# Reading a minibinder interface against a bacterial DUF1579 protein

The starting design is a 69-residue minibinder that lays its third helix across strands and loops of a bacterial DUF1579 domain-containing protein.

Target sequence: MSTHARFGFRAAVCFLVLGGLMPSWAQSAPCDQPEARQFDFWAGKWDVYEKGEQVGFNHISIIQGGCTLLEEYHGVKGPFEGKSFNYYDPSDTSWHQVWVDNSGTRLHLVGGFDGERMVMSGSRLSKGAAVIDRIAWTPHPDGTVRQVWDYSRDEGKTFTIVFDGLYRPHPDGSD

Starting binder: MKFDFADFGFLDEDLLRKLREYIDEGDEEAAIRYFERYVDDADDGDERLERAFRRFRLSLRWYFRRLRR

Predicted structure:
Amino acid sequence: MSTHARFGFRAAVCFLVLGGLMPSWAQSAPCDQPEARQFDFWAGKWDVYEKGEQVGFNHISIIQGGCTLLEEYHGVKGPFEGKSFNYYDPSDTSWHQVWVDNSGTRLHLVGGFDGERMVMSGSRLSKGAAVIDRIAWTPHPDGTVRQVWDYSRDEGKTFTIVFDGLYRPHPDGSD
Amino acid sequence: MKFDFADFGFLDEDLLRKLREYIDEGDEEAAIRYFERYVDDADDGDERLERAFRRFRLSLRWYFRRLRR
Repeated sequence: MSTHARFGFRAAVCFLVLGGLMPSWAQSAPCDQPEARQFDFWAGKWDVYEKGEQVGFNHISIIQGGCTLLEEYHGVKGPFEGKSFNYYDPSDTSWHQVWVDNSGTRLHLVGGFDGERMVMSGSRLSKGAAVIDRIAWTPHPDGTVRQVWDYSRDEGKTFTIVFDGLYRPHPDGSD
Repeated sequence: MKFDFADFGFLDEDLLRKLREYIDEGDEEAAIRYFERYVDDADDGDERLERAFRRFRLSLRWYFRRLRR
């Protein structure tokens, strides 16, 4: 073998092949990003209070392998109930909520966690005018969560509170 | 039995008094129309009142449906 044996650095082609290709099994599992855990503080069974009076029950469960928080809300004594799906979407690096209820309210909110609270907002039409809904969830060290829903009719310049609630962990009775 | 106003305690007391009067008279439609007009006469875009009206209508229809039994 004459001069071709000294070009054994053609084995460097093997390094390019190995270094240039990632096997599909090296990809991370779905919904395992740290951001997907940012709303976990809201998971649980809650008694929901407004100005010291209980207004509802809310059960938030982590489902679909951690990809989704399912909210199931029921008013204390009436027929009102609503549900939401909540998820982090890495394709837009945002959190999303879709809320629907039996009074006919529909919300689609987008936002994220700012290091202290989850904040989401969305636009809708109300009697032909644009309204921005905004909801903020703040975890407290004592295990409570504060949820504030406000809205703007002036493109986010001022906001008016619709709901200001305190979530208190529901006492799970033992059998 | 009585209609439960627990979810509506933030509403104006005169509104609540009037709604109670219509409900005590058994006039479901008058209560709904009164609250609807109150919302329409208020500042356009009062979303708390709009939400309260939708929830009130739901609860009131449920209440009267049960009373007919």

At one end of that helix, binder E47 reaches target R124, S126, V131 and Y151, with binder D40 and E50 pairing with target K127 nearby. In the middle, binder R51 lies against target W149. Farther along, binder R55, L58 and W62 cover the patch around target P79 and F80.

All structures and outcomes here come from computational prediction, not measurement.

## Step 1: E to V at position 50

Binder E50, on helix 3, forms a salt bridge with target K127. Valine comes out behind the starting design in the prediction and is dropped. It only grazes target S126, so the change probably gives up a charge pair for little in return.

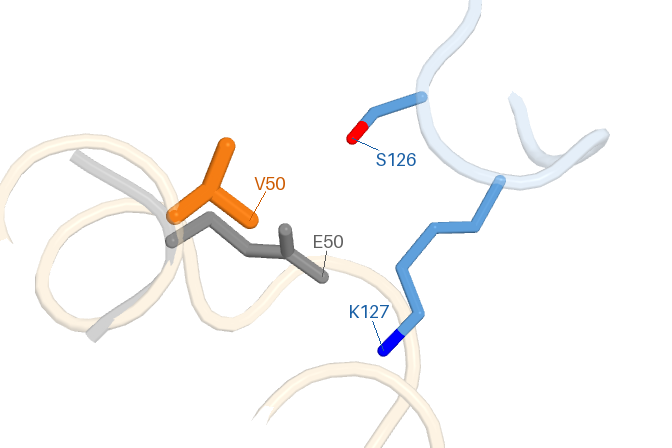
E to V at position 50 near target S126 and K127, with the old side chain gray, the new one orange and target residues blue. These views use one predicted model apiece and draw its polar contacts as dashes; the text counts only contacts that most of the models share.

## Step 2: E to D at position 47

Binder E47 pairs with target R124, hydrogen-bonds to S126 and rests against V131 and Y151. Aspartate is strongly disfavored by the calculation, so glutamate stays. The variant cannot be placed reliably on the target, but since the charge is unchanged, shorter reach is the likely problem.

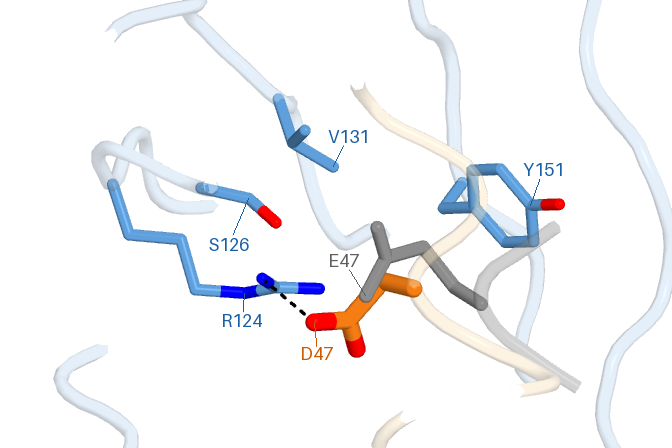
E to D at position 47, with target R124, S126, V131 and Y151.

## Step 3: L to I at position 58

Binder L58, on helix 3, nestles among target loop residues P79, F80, N102 and S103. Isoleucine comes out about level and is not kept. It touches the same residues, suggesting that this patch tolerates different branching in an aliphatic side chain of equal size.

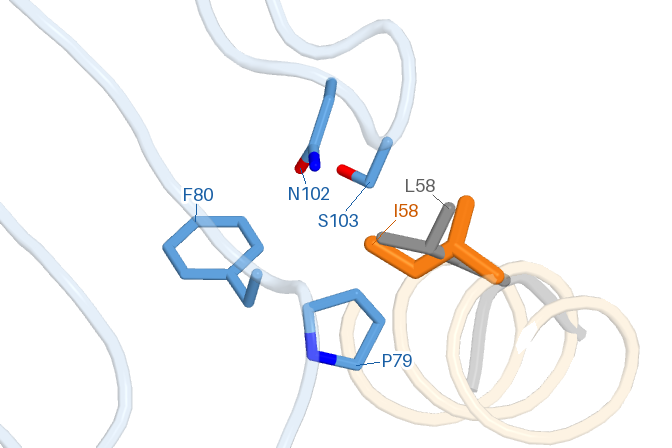
L to I at position 58, with target P79, F80, N102 and S103.

## Step 4: L to F at position 58

The same leucine, seated against those target loops, now becomes a larger aromatic residue. This is predicted to impair binding, and leucine stays. Phenylalanine still meets target P79, N102 and S103 but loses F80, and binder D44 loses its backbone hydrogen bond to target R153. The ring may fit poorly enough to shift the binder.

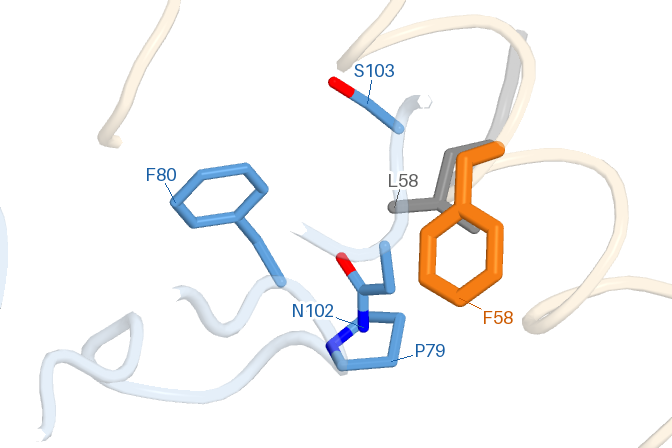
L to F at position 58, with target P79, F80, N102 and S103.

## Step 5: A to D at position 42

Binder A42 sits in the loop before helix 3, without a consistent target contact. Aspartate is favored by the calculation, making this the best design so far.

D42 makes a backbone hydrogen bond to target K127, and neighboring contacts rearrange. Target R153 trades its backbone hydrogen bond with binder D44 for one with G45 and gains a salt bridge to binder E47. Binder E50 loses its salt bridge to K127. An extra acid plausibly helps the loop settle against this basic part of the target.

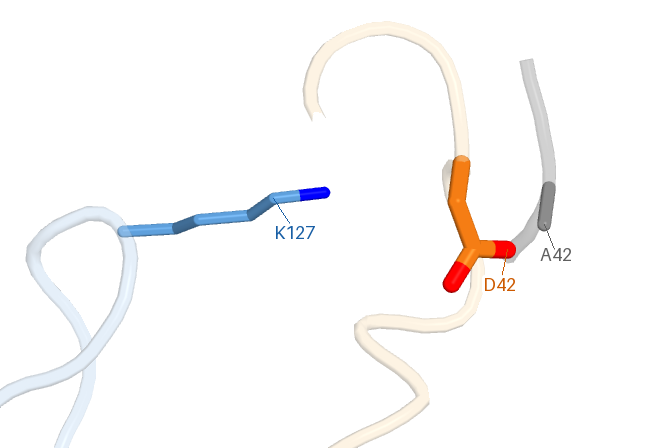
A to D at position 42, with target K127.

## Step 6: D to N at position 40

With D42 carried forward, binder D40 on helix 2 only brushes target K127. Asparagine leaves predicted binding about the same and is not adopted. Its contact is equally faint, so the charge here seems to matter little in this background.

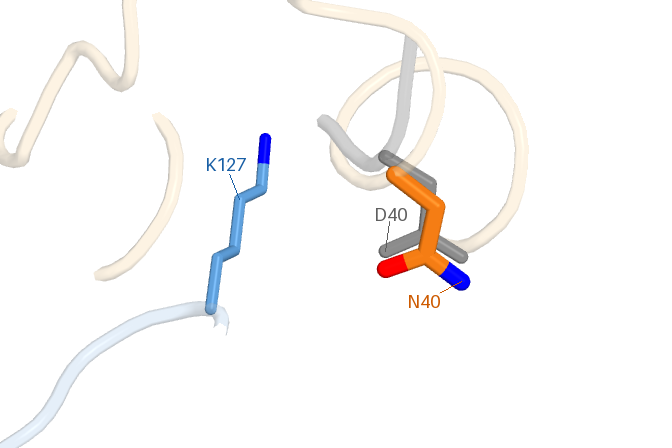
D to N at position 40, with target K127.

## Step 7: E to D at position 47, with D42 present

Binder E47 now pairs with both target R124 and R153, while still engaging S126, V131 and Y151. Aspartate comes out far behind the best design so far in the prediction and is discarded.

D47 keeps the R124 salt bridge and leans on Y151, but loses R153, V131 and the hydrogen bonds to S126 and Y151. It also lies near target D133, another acid. Lost reach and charge repulsion probably outweigh a new hydrogen bond between binder E50 and target S126.

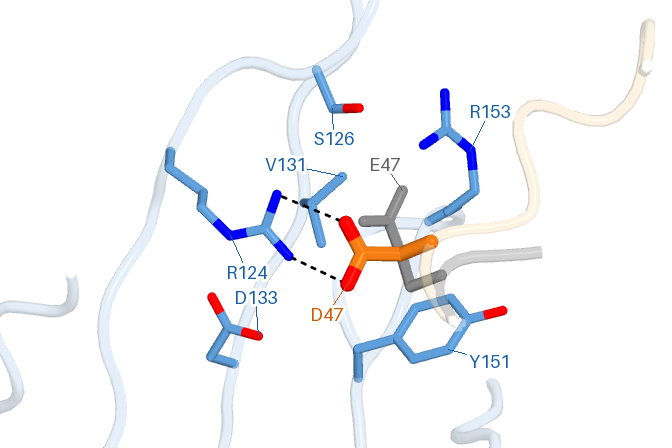
E to D at position 47, with target R124, S126, V131, D133, Y151 and R153.

## Step 8: E to R at position 50

Binder E50 at this point just skims target S126 and K127. Arginine is predicted to impair binding severely and is rejected. There is no dependable pose to interpret, though a long, positive side chain could be repelled by target R124, K127 and R153.

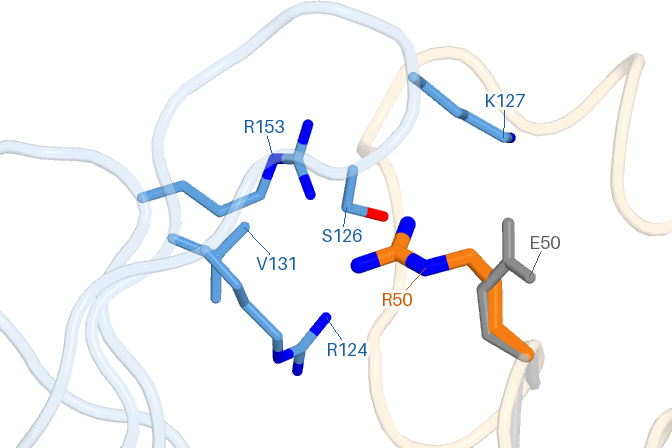
E to R at position 50, laid onto the earlier design's pose, with target R124, S126, K127, V131 and R153.

## Step 9: R to L at position 51

Binder R51, on helix 3, lies against target strand residues W149 and V162. Leucine is predicted to improve binding and joins D42 in the best design so far. It keeps both contacts and adds target T105. This largely nonpolar surface likely suits a compact hydrocarbon better than a flexible, charged side chain.

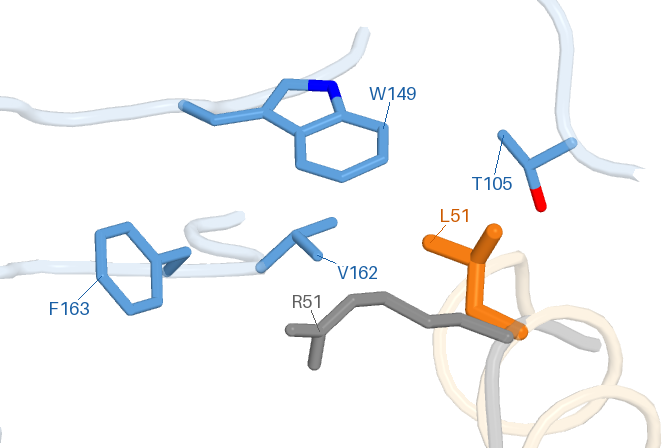
R to L at position 51, with target T105, W149, V162 and F163.

## Step 10: E to V at position 50, with D42 and L51 present

Binder E50 now has no persistent contact with the target. Valine comes out ahead in the prediction and is carried forward. It rests against target K127, while binder E47 gains close contact with target R124. Binder R54 also ends up near R124, a potentially repulsive pairing.

The same change was disfavored in step 1, when it removed a salt bridge. With that bridge already gone, valine probably adds contact with the lysine's hydrocarbon stem at little cost. A change's value can depend on its neighbors.

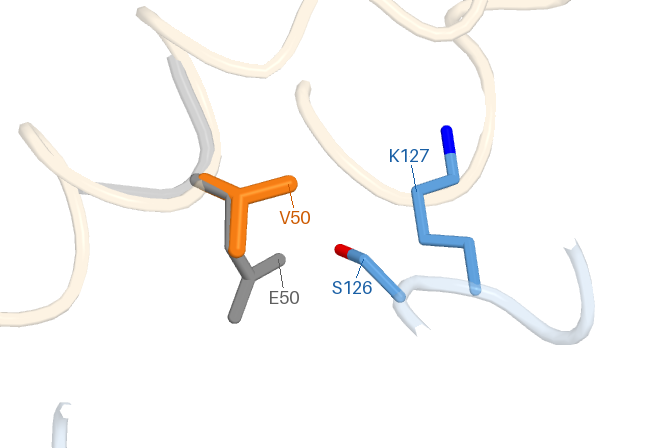
E to V at position 50, with target S126 and K127.

## Step 11: S to D at position 59

Binder S59, on helix 3, lightly touches target P79. The calculation shows no real preference for aspartate, so serine remains. D59 is just as marginal a contact, consistent with a position at the interface rim.

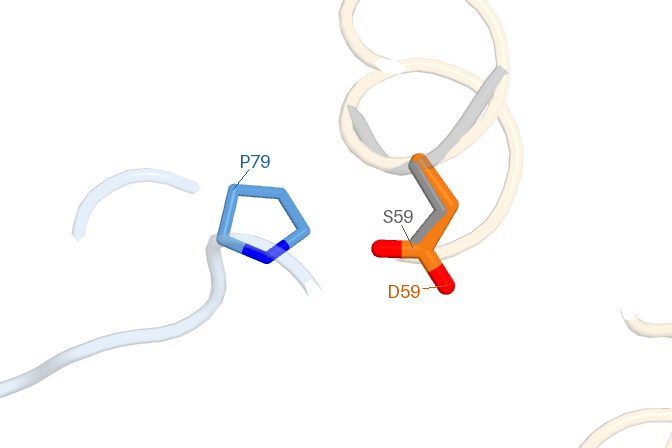
S to D at position 59, with target P79.

## Step 12: Y to L at position 22

Binder Y22, on helix 1, has no regular partner on the target. Leucine comes out roughly even in the prediction and is not retained. It finds no partner either, which probably explains the tie.

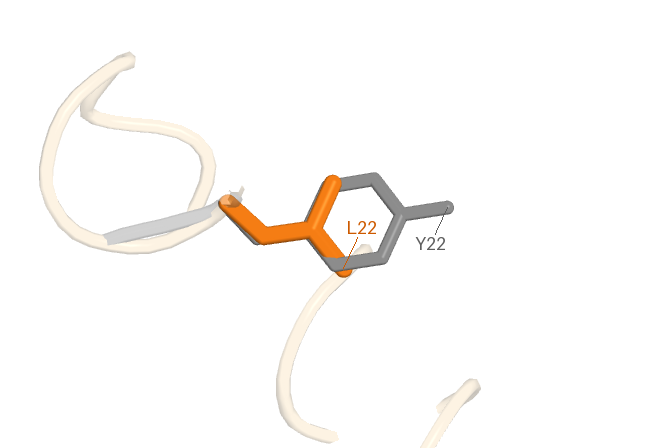
Y to L at position 22, with no target residue close enough to draw.

## Step 13: A to S at position 6

Binder A6 is a loop residue without lasting target contact. Serine makes little difference to predicted binding, and alanine stays. The added hydroxyl appears to find nothing on the target to bond with.

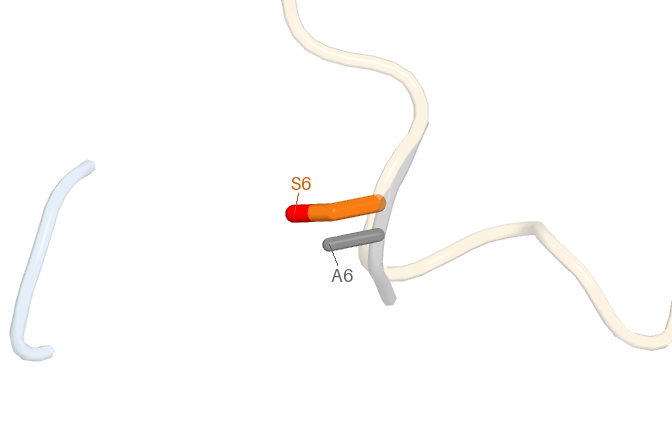
A to S at position 6, with no target residue close enough to draw.

## Step 14: E to D at position 47, with D42, V50 and L51 present

Binder E47 holds its salt bridge to target R124, hydrogen-bonds to S126 and Y151, and lies against R124, V131 and Y151. Aspartate is disfavored by the calculation, though less heavily than before, and glutamate is kept.

D47 preserves those polar bonds and the Y151 contact but loses the snug fit against R124 and V131. Glutamate's extra methylene therefore seems to supply packing as well as reach.

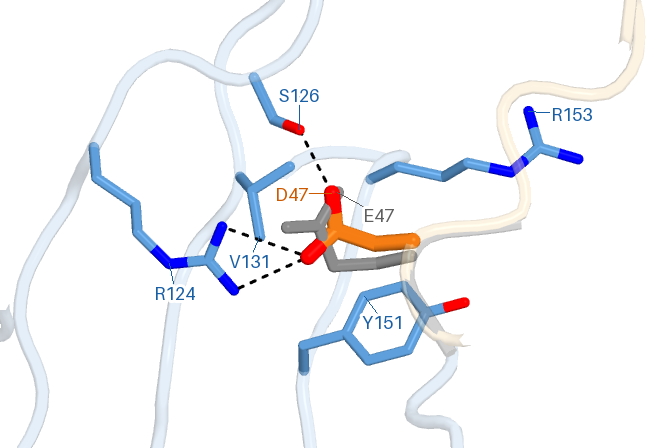
E to D at position 47, with target R124, S126, V131, Y151 and R153.

## Step 15: R to K at position 37

Binder R37, on helix 2, makes no sustained target contact. Lysine leaves the prediction essentially unchanged and is not taken up. It preserves the charge and likewise stays off the target, so the interface is probably unaffected.

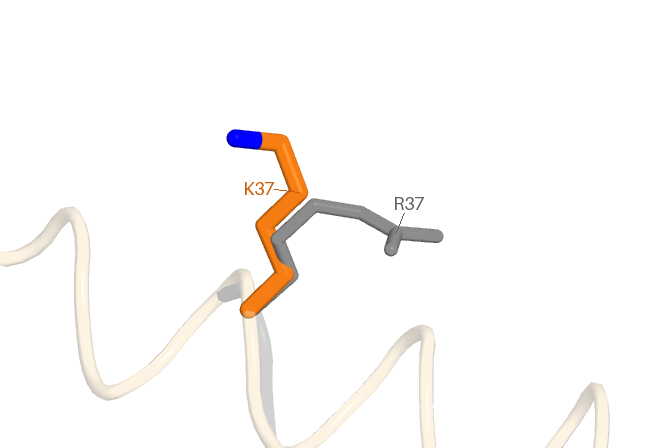
R to K at position 37, with no target residue close enough to draw.

## The resulting design

The overall best design carries A to D at position 42, E to V at position 50 and R to L at position 51. It comes out far ahead of the start in the prediction, with a confidently modelled interface.

Final binder: MKFDFADFGFLDEDLLRKLREYIDEGDEEAAIRYFERYVDDDDDGDERLVLAFRRFRLSLRWYFRRLRR

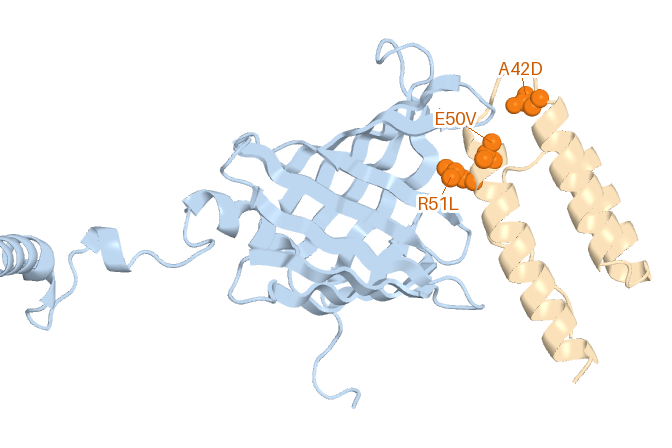
The final complex, with the target pale blue, the binder pale orange and side chains that differ from the start as orange spheres.

## What this target wants from a binder

The predictions favor glutamate at binder position 47, long enough to pair with target R124 while contacting S126, V131 and Y151. They favor leucine at 51 against target W149 and V162, and leucine or isoleucine at 58 against target P79 and F80. Near target K127, they favor aspartate at 42 and, once D42 and L51 are present, valine at 50. Binder R54, R55 and W62 also line the modelled interface, but their alternatives are untested.

The choices to avoid, according to the calculation, are a shorter acid at 47, arginine at 50 and phenylalanine at 58. The changes tried at 6, 22, 37, 40 and 59, where target contact stays faint or absent, make little predicted difference.